A binder to this site on subunit D of bacterial 1,2-phenylacetyl-CoA epoxidase faced two kinds of chemistry at once. Exposed proline, leucine and methionine side chains offered nonpolar surface, but they lay among aspartates and glutamates, whose charges are costly to bury without a polar partner.

The target sequence was: MNTVEDVRDALREVLDPEYPISLVDLGLIRGIEVKGSKAEIKLTYTCMGCPAMDMIQDDVRDRILEMDGIDEVDIEVVWETWSRKDITPLGKKRLKEVGVV

The starting design, a 93-residue minibinder, was: SELKRMVRTFAYFLYFRMKRKVRRYGGEEDRERLEELARRYSELASLRPSGPSEEEVLREFDEFLRVFEVLRSKFGSESFNRRFEWTFNRIYQ

The two are predicted to dock like this:
């Protein structure tokens, strides 16, 4: 049985290629629900309309379907403003380490 | 320089994705290849902004990519390969 935190931990293994930290630490995950074997995920993006949006959704789906006990993933792109304030303290530390900032 | 930053961040992204796949699906040979990739990433990560020329940075990145390609041929996917090609073209344009 998978929890919301199990899904969140899995999403820490999905990186944004422009900001090479997890989608979790970048603050792009806006909702997670788990209903039996189904995960429901709400995503936002740093730039709406970015060419990478479909590729990020595919990577999320790929990672979450690798979880034991998950056989269905539903991704909703939500209209929520993203800013650098949404990046976690760990995310900021990692961006500094890789020289993004 | 902007090129050094782009190379470093892209190399980290590529390494991390292959690490994930190798840890879950890889055998001993794949893990040995991943260790080599990690060493190549470490050399790229140690490049100082004021140090090597852009040509030297790209030579180091070419060595990383040579190793990476072996893992990508085995553990890549259609979506990952599209992302790789999109970003690769931005660096080498």
């Amino acid at each position: 049985m998978n929890t919301v935190e199990d899904v969140r931990d899995a999403l820490r293994e999905v990186l944004d290629p422009e900001y090479p930290i997890s989608l979790v630490d970048l603050g792009l995950i806006r909702g997670i629900e788990v209903k039996g074997s189904k995960a429901e995920i709400k995503l936002t993006y740093t730039c709406m309309g970015c060419p990478a949006m479909d590729m990020i959704q595919d990577d999320v789906r790929d990672r979450i379907l690798e979880m034991d006990g998950i056989d269905e993933v539903d991704i909703e792109v939500v209209w929520e403003t993203w800013s650098r304030k949404d990046i976690t303290p760990l995310g900021k530390k990692r961006l500094k380490e890789v020289g993004v900032v | 320089s902007e090129l050094k930053r782009m190379v470093r961040t892209f190399a980290y992204f590529l390494y991390f994705r292959m690490k994930r796949k190798v840890r879950r699906y890889g055998g001993e040979e794949d893990r040995e290849r991943l260790e080599e990739l990690a060493r190549r990433y470490s050399e790229l990560a140690s490049l100082r902004p004021s140090g090597p020329s852009e040509e030297e940075v790209l030579r180091e990145f070419d060595e990383f990519l040579r190793v990476f390609e072996v893992l990508r041929s085995k553990f890549g996917s259609e979506s990952f390969n599209r992302r790789f090609e999109w970003t690769f073209n931005r660096i080498y344009q």

The binder met the target with its first and fourth helices. All structures and binding outcomes described here were computed, and none was measured. Each design was made from the reference, meaning the best design up to that point, and compared with it.

The first design put aspartate in place of Arg17, a residue on binder helix 1 that formed a salt bridge with target Asp59. The substitution was predicted to weaken binding greatly, and the starting design remained the reference. No reliable binding geometry emerged. Reversing the charge probably turned an attraction into a repulsion between carboxylates.

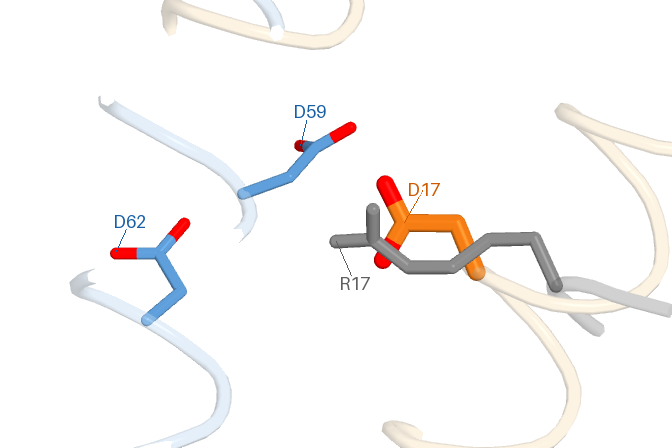
Aspartate (orange) is shown in place of binder Arg17 (gray), with target Asp59 and Asp62 in blue. Dashes in these pictures mark polar contacts in a single prediction; a bond that most other predictions lack is treated as absent in the text.

On binder helix 4, tryptophan was tried in place of Ser79, which lay against target Asp58. This was computed to be strongly unfavorable, and serine stayed. The binder could not be placed with confidence, perhaps because a bulky indole did not fit where a small side chain had approached the target helix.

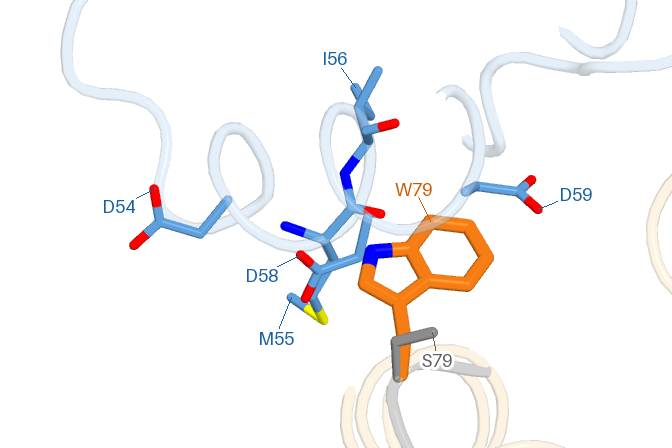
Tryptophan in place of binder Ser79 is laid onto the reference pose, near target Asp54, Met55, Asp58 and Asp59.

One design combined tyrosine in place of Thr9 with lysine in place of Arg20, both on helix 1. Thr9 touched target Pro20. Arg20 hydrogen-bonded to the backbone of target Glu13, formed salt bridges with Asp59 and Asp62, and rested against the like-charged Arg63. The pair was predicted to be very harmful and was dropped. Its pose was uncertain. Lysine may have been unable to reproduce the spread of hydrogen bonds from arginine, or tyrosine may have crowded the target loop.

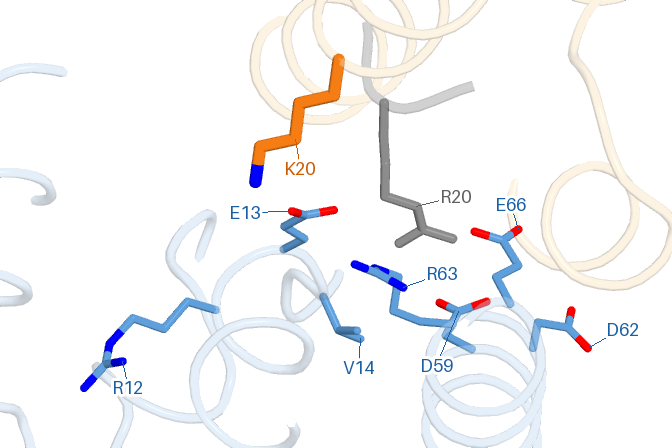
Lysine in place of binder Arg20 is shown with target Glu13, Asp59, Asp62, Arg63 and Glu66.

Arginine in place of Lys21 came together with leucine in place of Trp86. On helix 1, Lys21 paired with target Asp62 and Glu66, while on helix 4, Trp86 covered target Pro51. Binding was predicted to weaken sharply, so neither substitution was kept. There was no dependable pose to inspect. Since arginine preserved the charge, losing the broad ring against proline was a plausible cause, though neither change was tested alone.

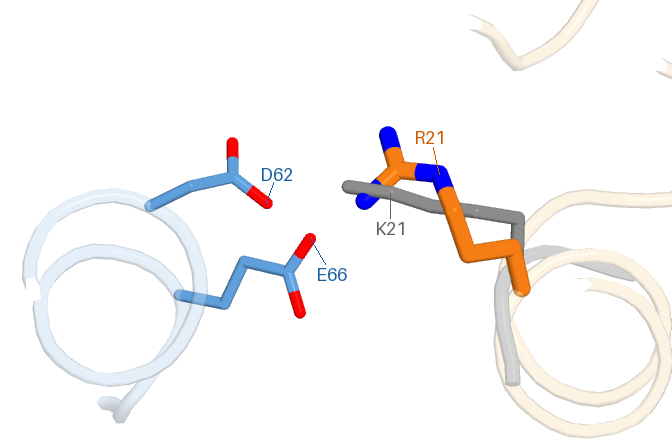
Arginine in place of binder Lys21 is overlaid on the reference pose beside target Asp62 and Glu66.

The next design had asparagine in place of Arg24, a helix 1 residue that lay against target Glu66 and hydrogen-bonded to its backbone. The change was computed to be favorable, and this design became the reference. Asn24 made a hydrogen bond to Glu66, and binder Arg23 gained a salt bridge with target Glu13. The benefit may have come from this adjustment of nearby polar contacts more than from asparagine itself.

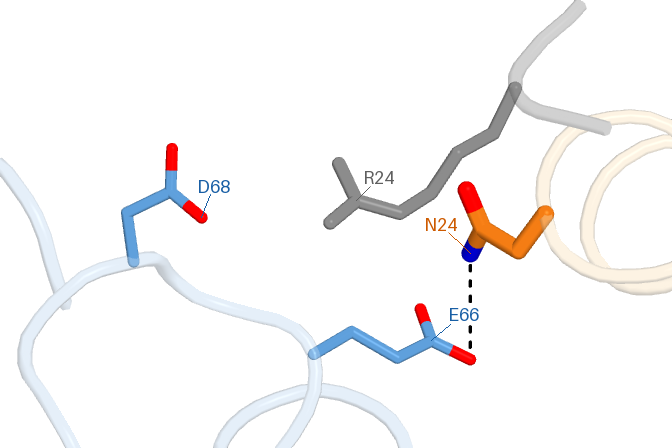
Asparagine in place of binder Arg24 appears with target Glu66 and Asp68.

Phenylalanine in place of Tyr12 was then paired with lysine in place of Ser79. In the reference, Tyr12 on helix 1 touched target Leu15 and Pro20, and Ser79 sat against target Asp54 and Met55 while hydrogen-bonding to Asp58. Together the substitutions were predicted to weaken binding, and they were set aside. Phe12 kept Pro20 but exchanged Leu15 for target Val98. Lys79 touched Asp54 and formed a salt bridge with Asp58, but no longer met Met55. The added charge pair apparently did not make up for the altered packing or the missing hydroxyls.

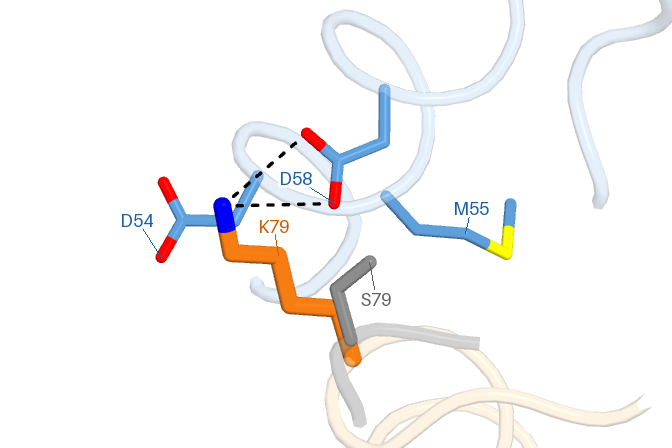
Lysine in place of binder Ser79 is drawn with target Asp54, Met55 and Asp58.

Another design carried tyrosine in place of Thr9 and isoleucine in place of Phe80. Thr9 contacted target Pro20, and Phe80, on helix 4, contacted target Met55. The combination was computed to be highly unfavorable and was discarded. It gave no trustworthy pose. Tyr9 had now appeared in two poorly ranked designs, but never alone, and removing an aromatic ring from the methionine could equally have explained this result.

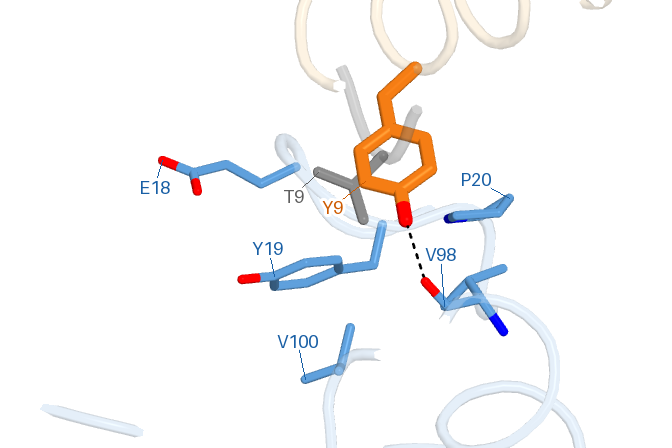
Tyrosine in place of binder Thr9 is shown among target Glu18, Tyr19, Pro20, Val98 and Val100.

Aspartate was introduced in place of binder Arg20, which in this reference bridged to target Asp59, Asp62 and Glu66 and lay against Glu13 and Arg63. The substitution was predicted to be severely harmful, and arginine was retained. Although the new contacts could not be established, a carboxylate facing that acidic cluster would probably have been repelled, whatever it gained from Arg63.

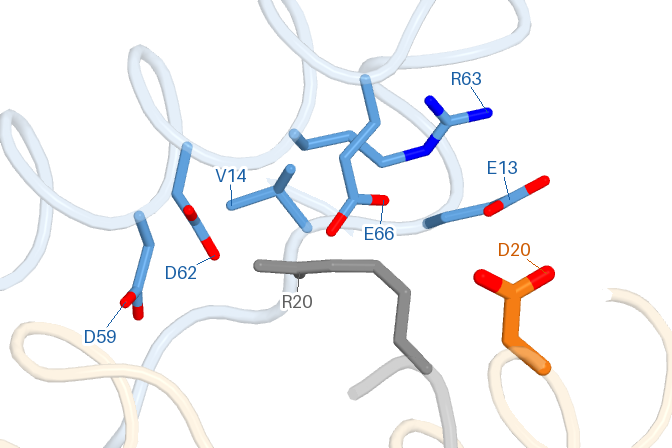
Aspartate in place of binder Arg20 is shown with target Glu13, Asp59, Asp62, Arg63 and Glu66.

Glutamine in place of Arg8 was accompanied by tryptophan in place of Phe80. Arg8, on helix 1, only grazed target Val98, whereas Phe80 rested on target Met55. These changes were predicted to weaken binding markedly and were not carried forward. The binder's placement was unresolved. The larger ring may have fitted poorly at Met55, but losing a positive charge near an acidic target could also have mattered.

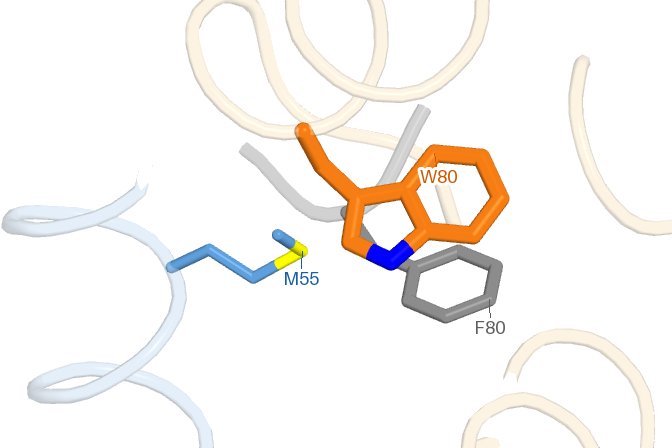
Tryptophan in place of binder Phe80 is drawn beside target Met55.

On helix 4, lysine went in place of Arg83, which touched target Pro17, Ala52 and Met55 and formed a salt bridge with Glu18. This was predicted to be helpful, and Lys83 joined Asn24 in the new reference. Lysine kept the same partners, while binder Arg20 lost its salt bridge with target Asp59. These contacts did not explain the improvement.

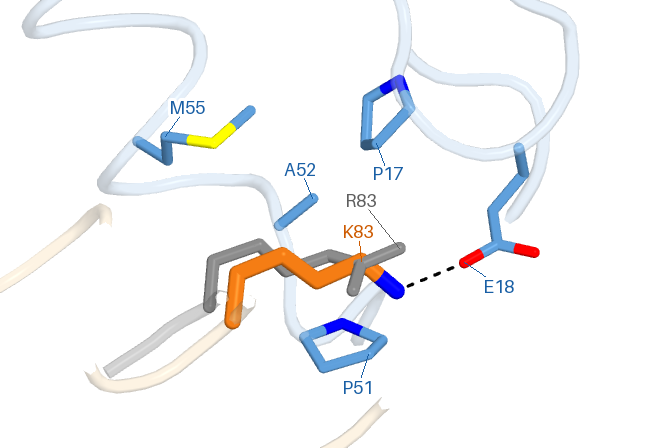
Lysine in place of binder Arg83 appears with target Pro17, Glu18, Pro51, Ala52 and Met55.

Leucine was tried in place of Phe13, whose ring reached from helix 1 to target Leu15, Asp16, Pro17 and Met55. The substitution was computed to be very unfavorable, leaving the reference unchanged. Leu13 touched target Leu15, Pro17 and Pro20 but not Asp16 or Met55. Elsewhere, binder Phe16 gained contact with target Glu13 and Leu15, and binder Arg20 paired with target Asp62. Those gains seemingly could not replace a ring spanning the target's loop and helix.

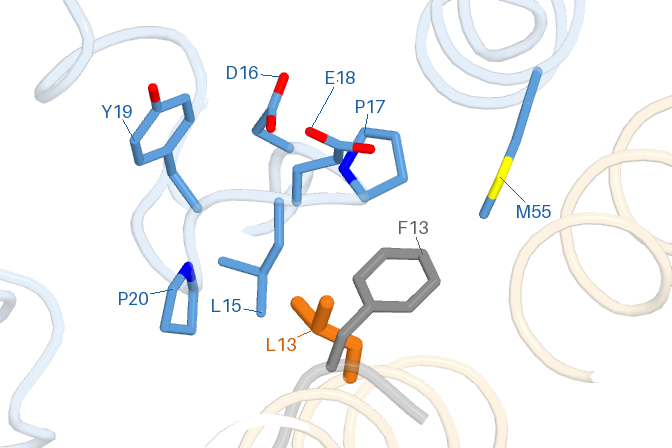
Leucine in place of binder Phe13 is shown with the target segment from Leu15 to Pro20 and with Met55.

Two helix 1 substitutions followed, isoleucine in place of Val7 and arginine in place of Asn24. Val7 had no persistent contact with the target, and Asn24 hydrogen-bonded to target Glu66. The pair was predicted to strengthen binding, and both entered the reference. Ile7 also made no lasting target contact. The restored Arg24 lay against Glu66 and formed a salt bridge with it, while binder Arg23 lost its bridge to target Glu13. The new charge pair or an effect of isoleucine within the binder may have helped. Because asparagine had earlier outranked arginine in a different background, this did not establish a general preference at position 24.

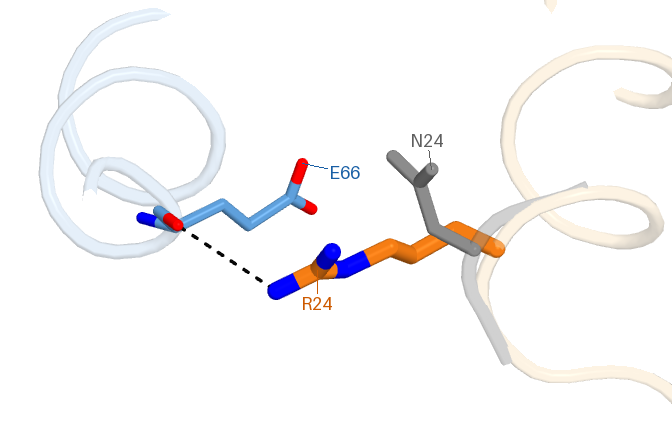
Arginine in place of binder Asn24 is drawn beside target Glu66.

Methionine in place of binder Phe80 altered the side chain resting on target Met55. On its own, this change was predicted to be very harmful, and phenylalanine stayed. No convincing pose was obtained. As methionine is also nonpolar, the result suggested that the size and rigid shape of the phenyl ring mattered, in keeping with the paired designs containing isoleucine or tryptophan here.

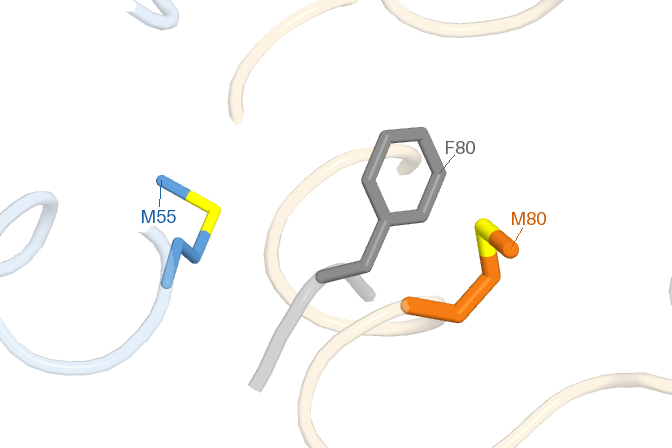
Methionine in place of binder Phe80 is shown next to target Met55.

Leucine in place of Phe13 was also tested in the reference carrying Ile7 and Arg24, where the ring still contacted target Leu15, Asp16, Pro17 and Met55. It was again predicted to weaken binding greatly and was rejected. Leu13 met target Leu15, Pro17 and Pro20. Binder Tyr12 and Phe16 picked up Leu15, and binder Arg20 gained a hydrogen bond to the backbone of target Glu13. On helix 4, however, Ser79 lost its packing against target Asp54 and Met55, and Lys83 lost its bridge to target Glu18. The phenyl ring may therefore have helped seat both helices together.

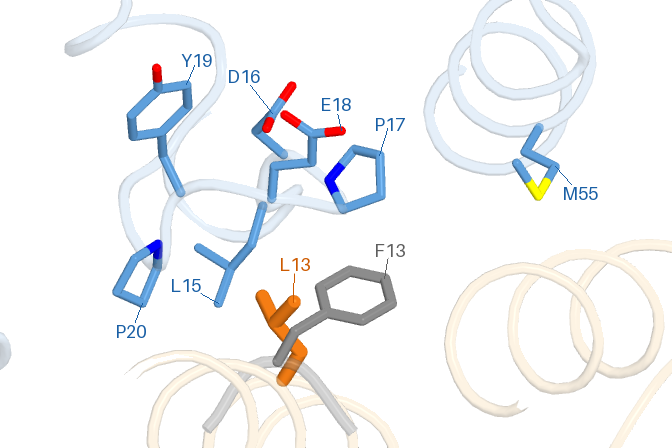
Leucine in place of binder Phe13 appears with target Leu15, Asp16, Pro17, Glu18, Pro20 and Met55.

A further design put arginine in place of binder Phe13, at the same contact with the target's Leu15 to Pro17 loop and Met55. This was computed to be strongly unfavorable and was not adopted. The complex had no well-defined arrangement. Despite the target's overall acidity, a charged group was probably costly to bury in this largely nonpolar spot.

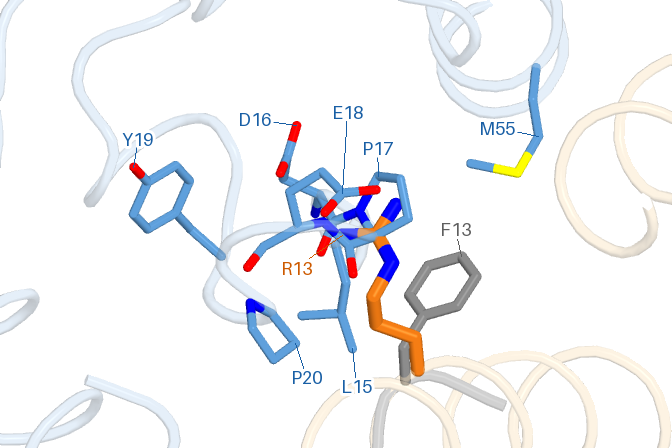
Arginine in place of binder Phe13 is laid onto the reference pose, near target Leu15, Asp16, Pro17 and Met55.

Tyrosine was placed on helix 4 in place of Lys83, which lay against target Pro17, Ala52 and Met55 and paired with Glu18. Binding was predicted to strengthen, making this design the reference. Tyr83 kept the contacts with Pro17, Ala52 and Met55 without the salt bridge. Arginine, lysine and tyrosine had all reached this nonpolar patch, so covering it probably mattered more than charge, and a rigid ring may have done so best.

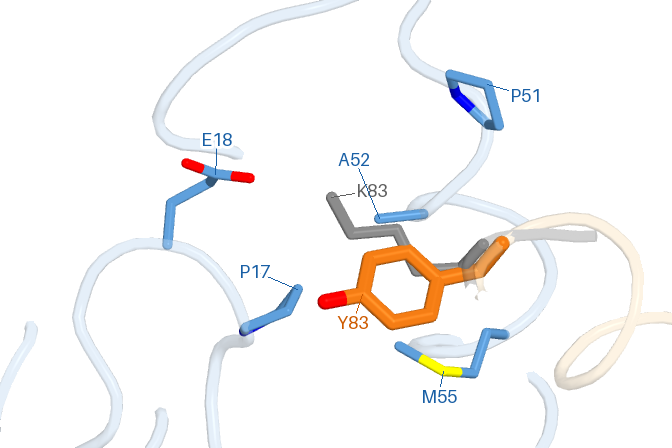
Tyrosine in place of binder Lys83 is shown with target Pro17, Glu18, Pro51, Ala52 and Met55.

Valine was tried in place of binder Phe13, which continued to touch target Leu15, Asp16, Pro17 and Met55. The substitution was predicted to be highly harmful, and the reference stood. Val13 reached only target Pro17 and Pro20. Like leucine, it appeared too small to span the distance from the loop to Met55.

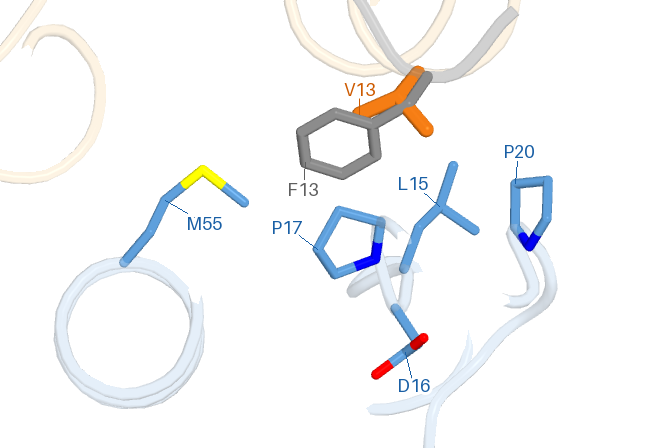
Valine in place of binder Phe13 is drawn with target Leu15, Asp16, Pro17, Pro20 and Met55.

The best design overall was the one that introduced Tyr83: SELKRMIRTFAYFLYFRMKRKVRRYGGEEDRERLEELARRYSELASLRPSGPSEEEVLREFDEFLRVFEVLRSKFGSESFNRYFEWTFNRIYQ

It differed from the start by isoleucine in place of Val7 and tyrosine in place of Arg83, with position 24 back at arginine. Its interface was modelled with confidence, and the changes together were computed to be strongly favorable.

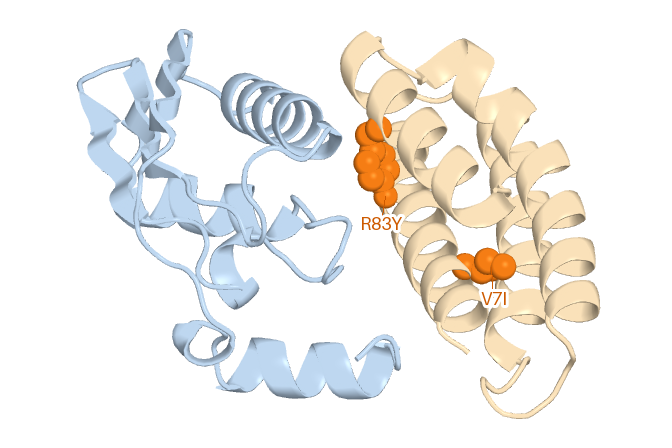
The whole final complex is shown with the target in pale blue, the binder in pale orange and the side chains that differ from the start as orange spheres.

The predictions favored a binder with an aromatic center: Phe13 spanning the target's Leu15 to Pro17 loop and Met55, Phe80 on Met55, and Tyr83 over Pro17, Ala52 and Met55. Around it, binder Thr9 and Tyr12 covered target Pro20, and binder Trp86 covered target Pro51, although these positions were changed only in pairs. A small polar residue, serine, suited binder position 79 beside target Asp58.

Along the acidic border, the predictions favored arginine at binder positions 17 and 20, which in the best design faced target Asp59, Glu13 and Glu66. Binder position 24 accepted either arginine or asparagine as a partner for Glu66. Binder Tyr25, Arg82 and Arg90 added untested polar contacts with target Glu66, Asp54 and Glu18, respectively. The predictions argued against aspartate at binder position 17 or 20, great bulk at 79, and smaller aliphatic or charged residues at 13, as well as against giving up the phenyl ring at 80.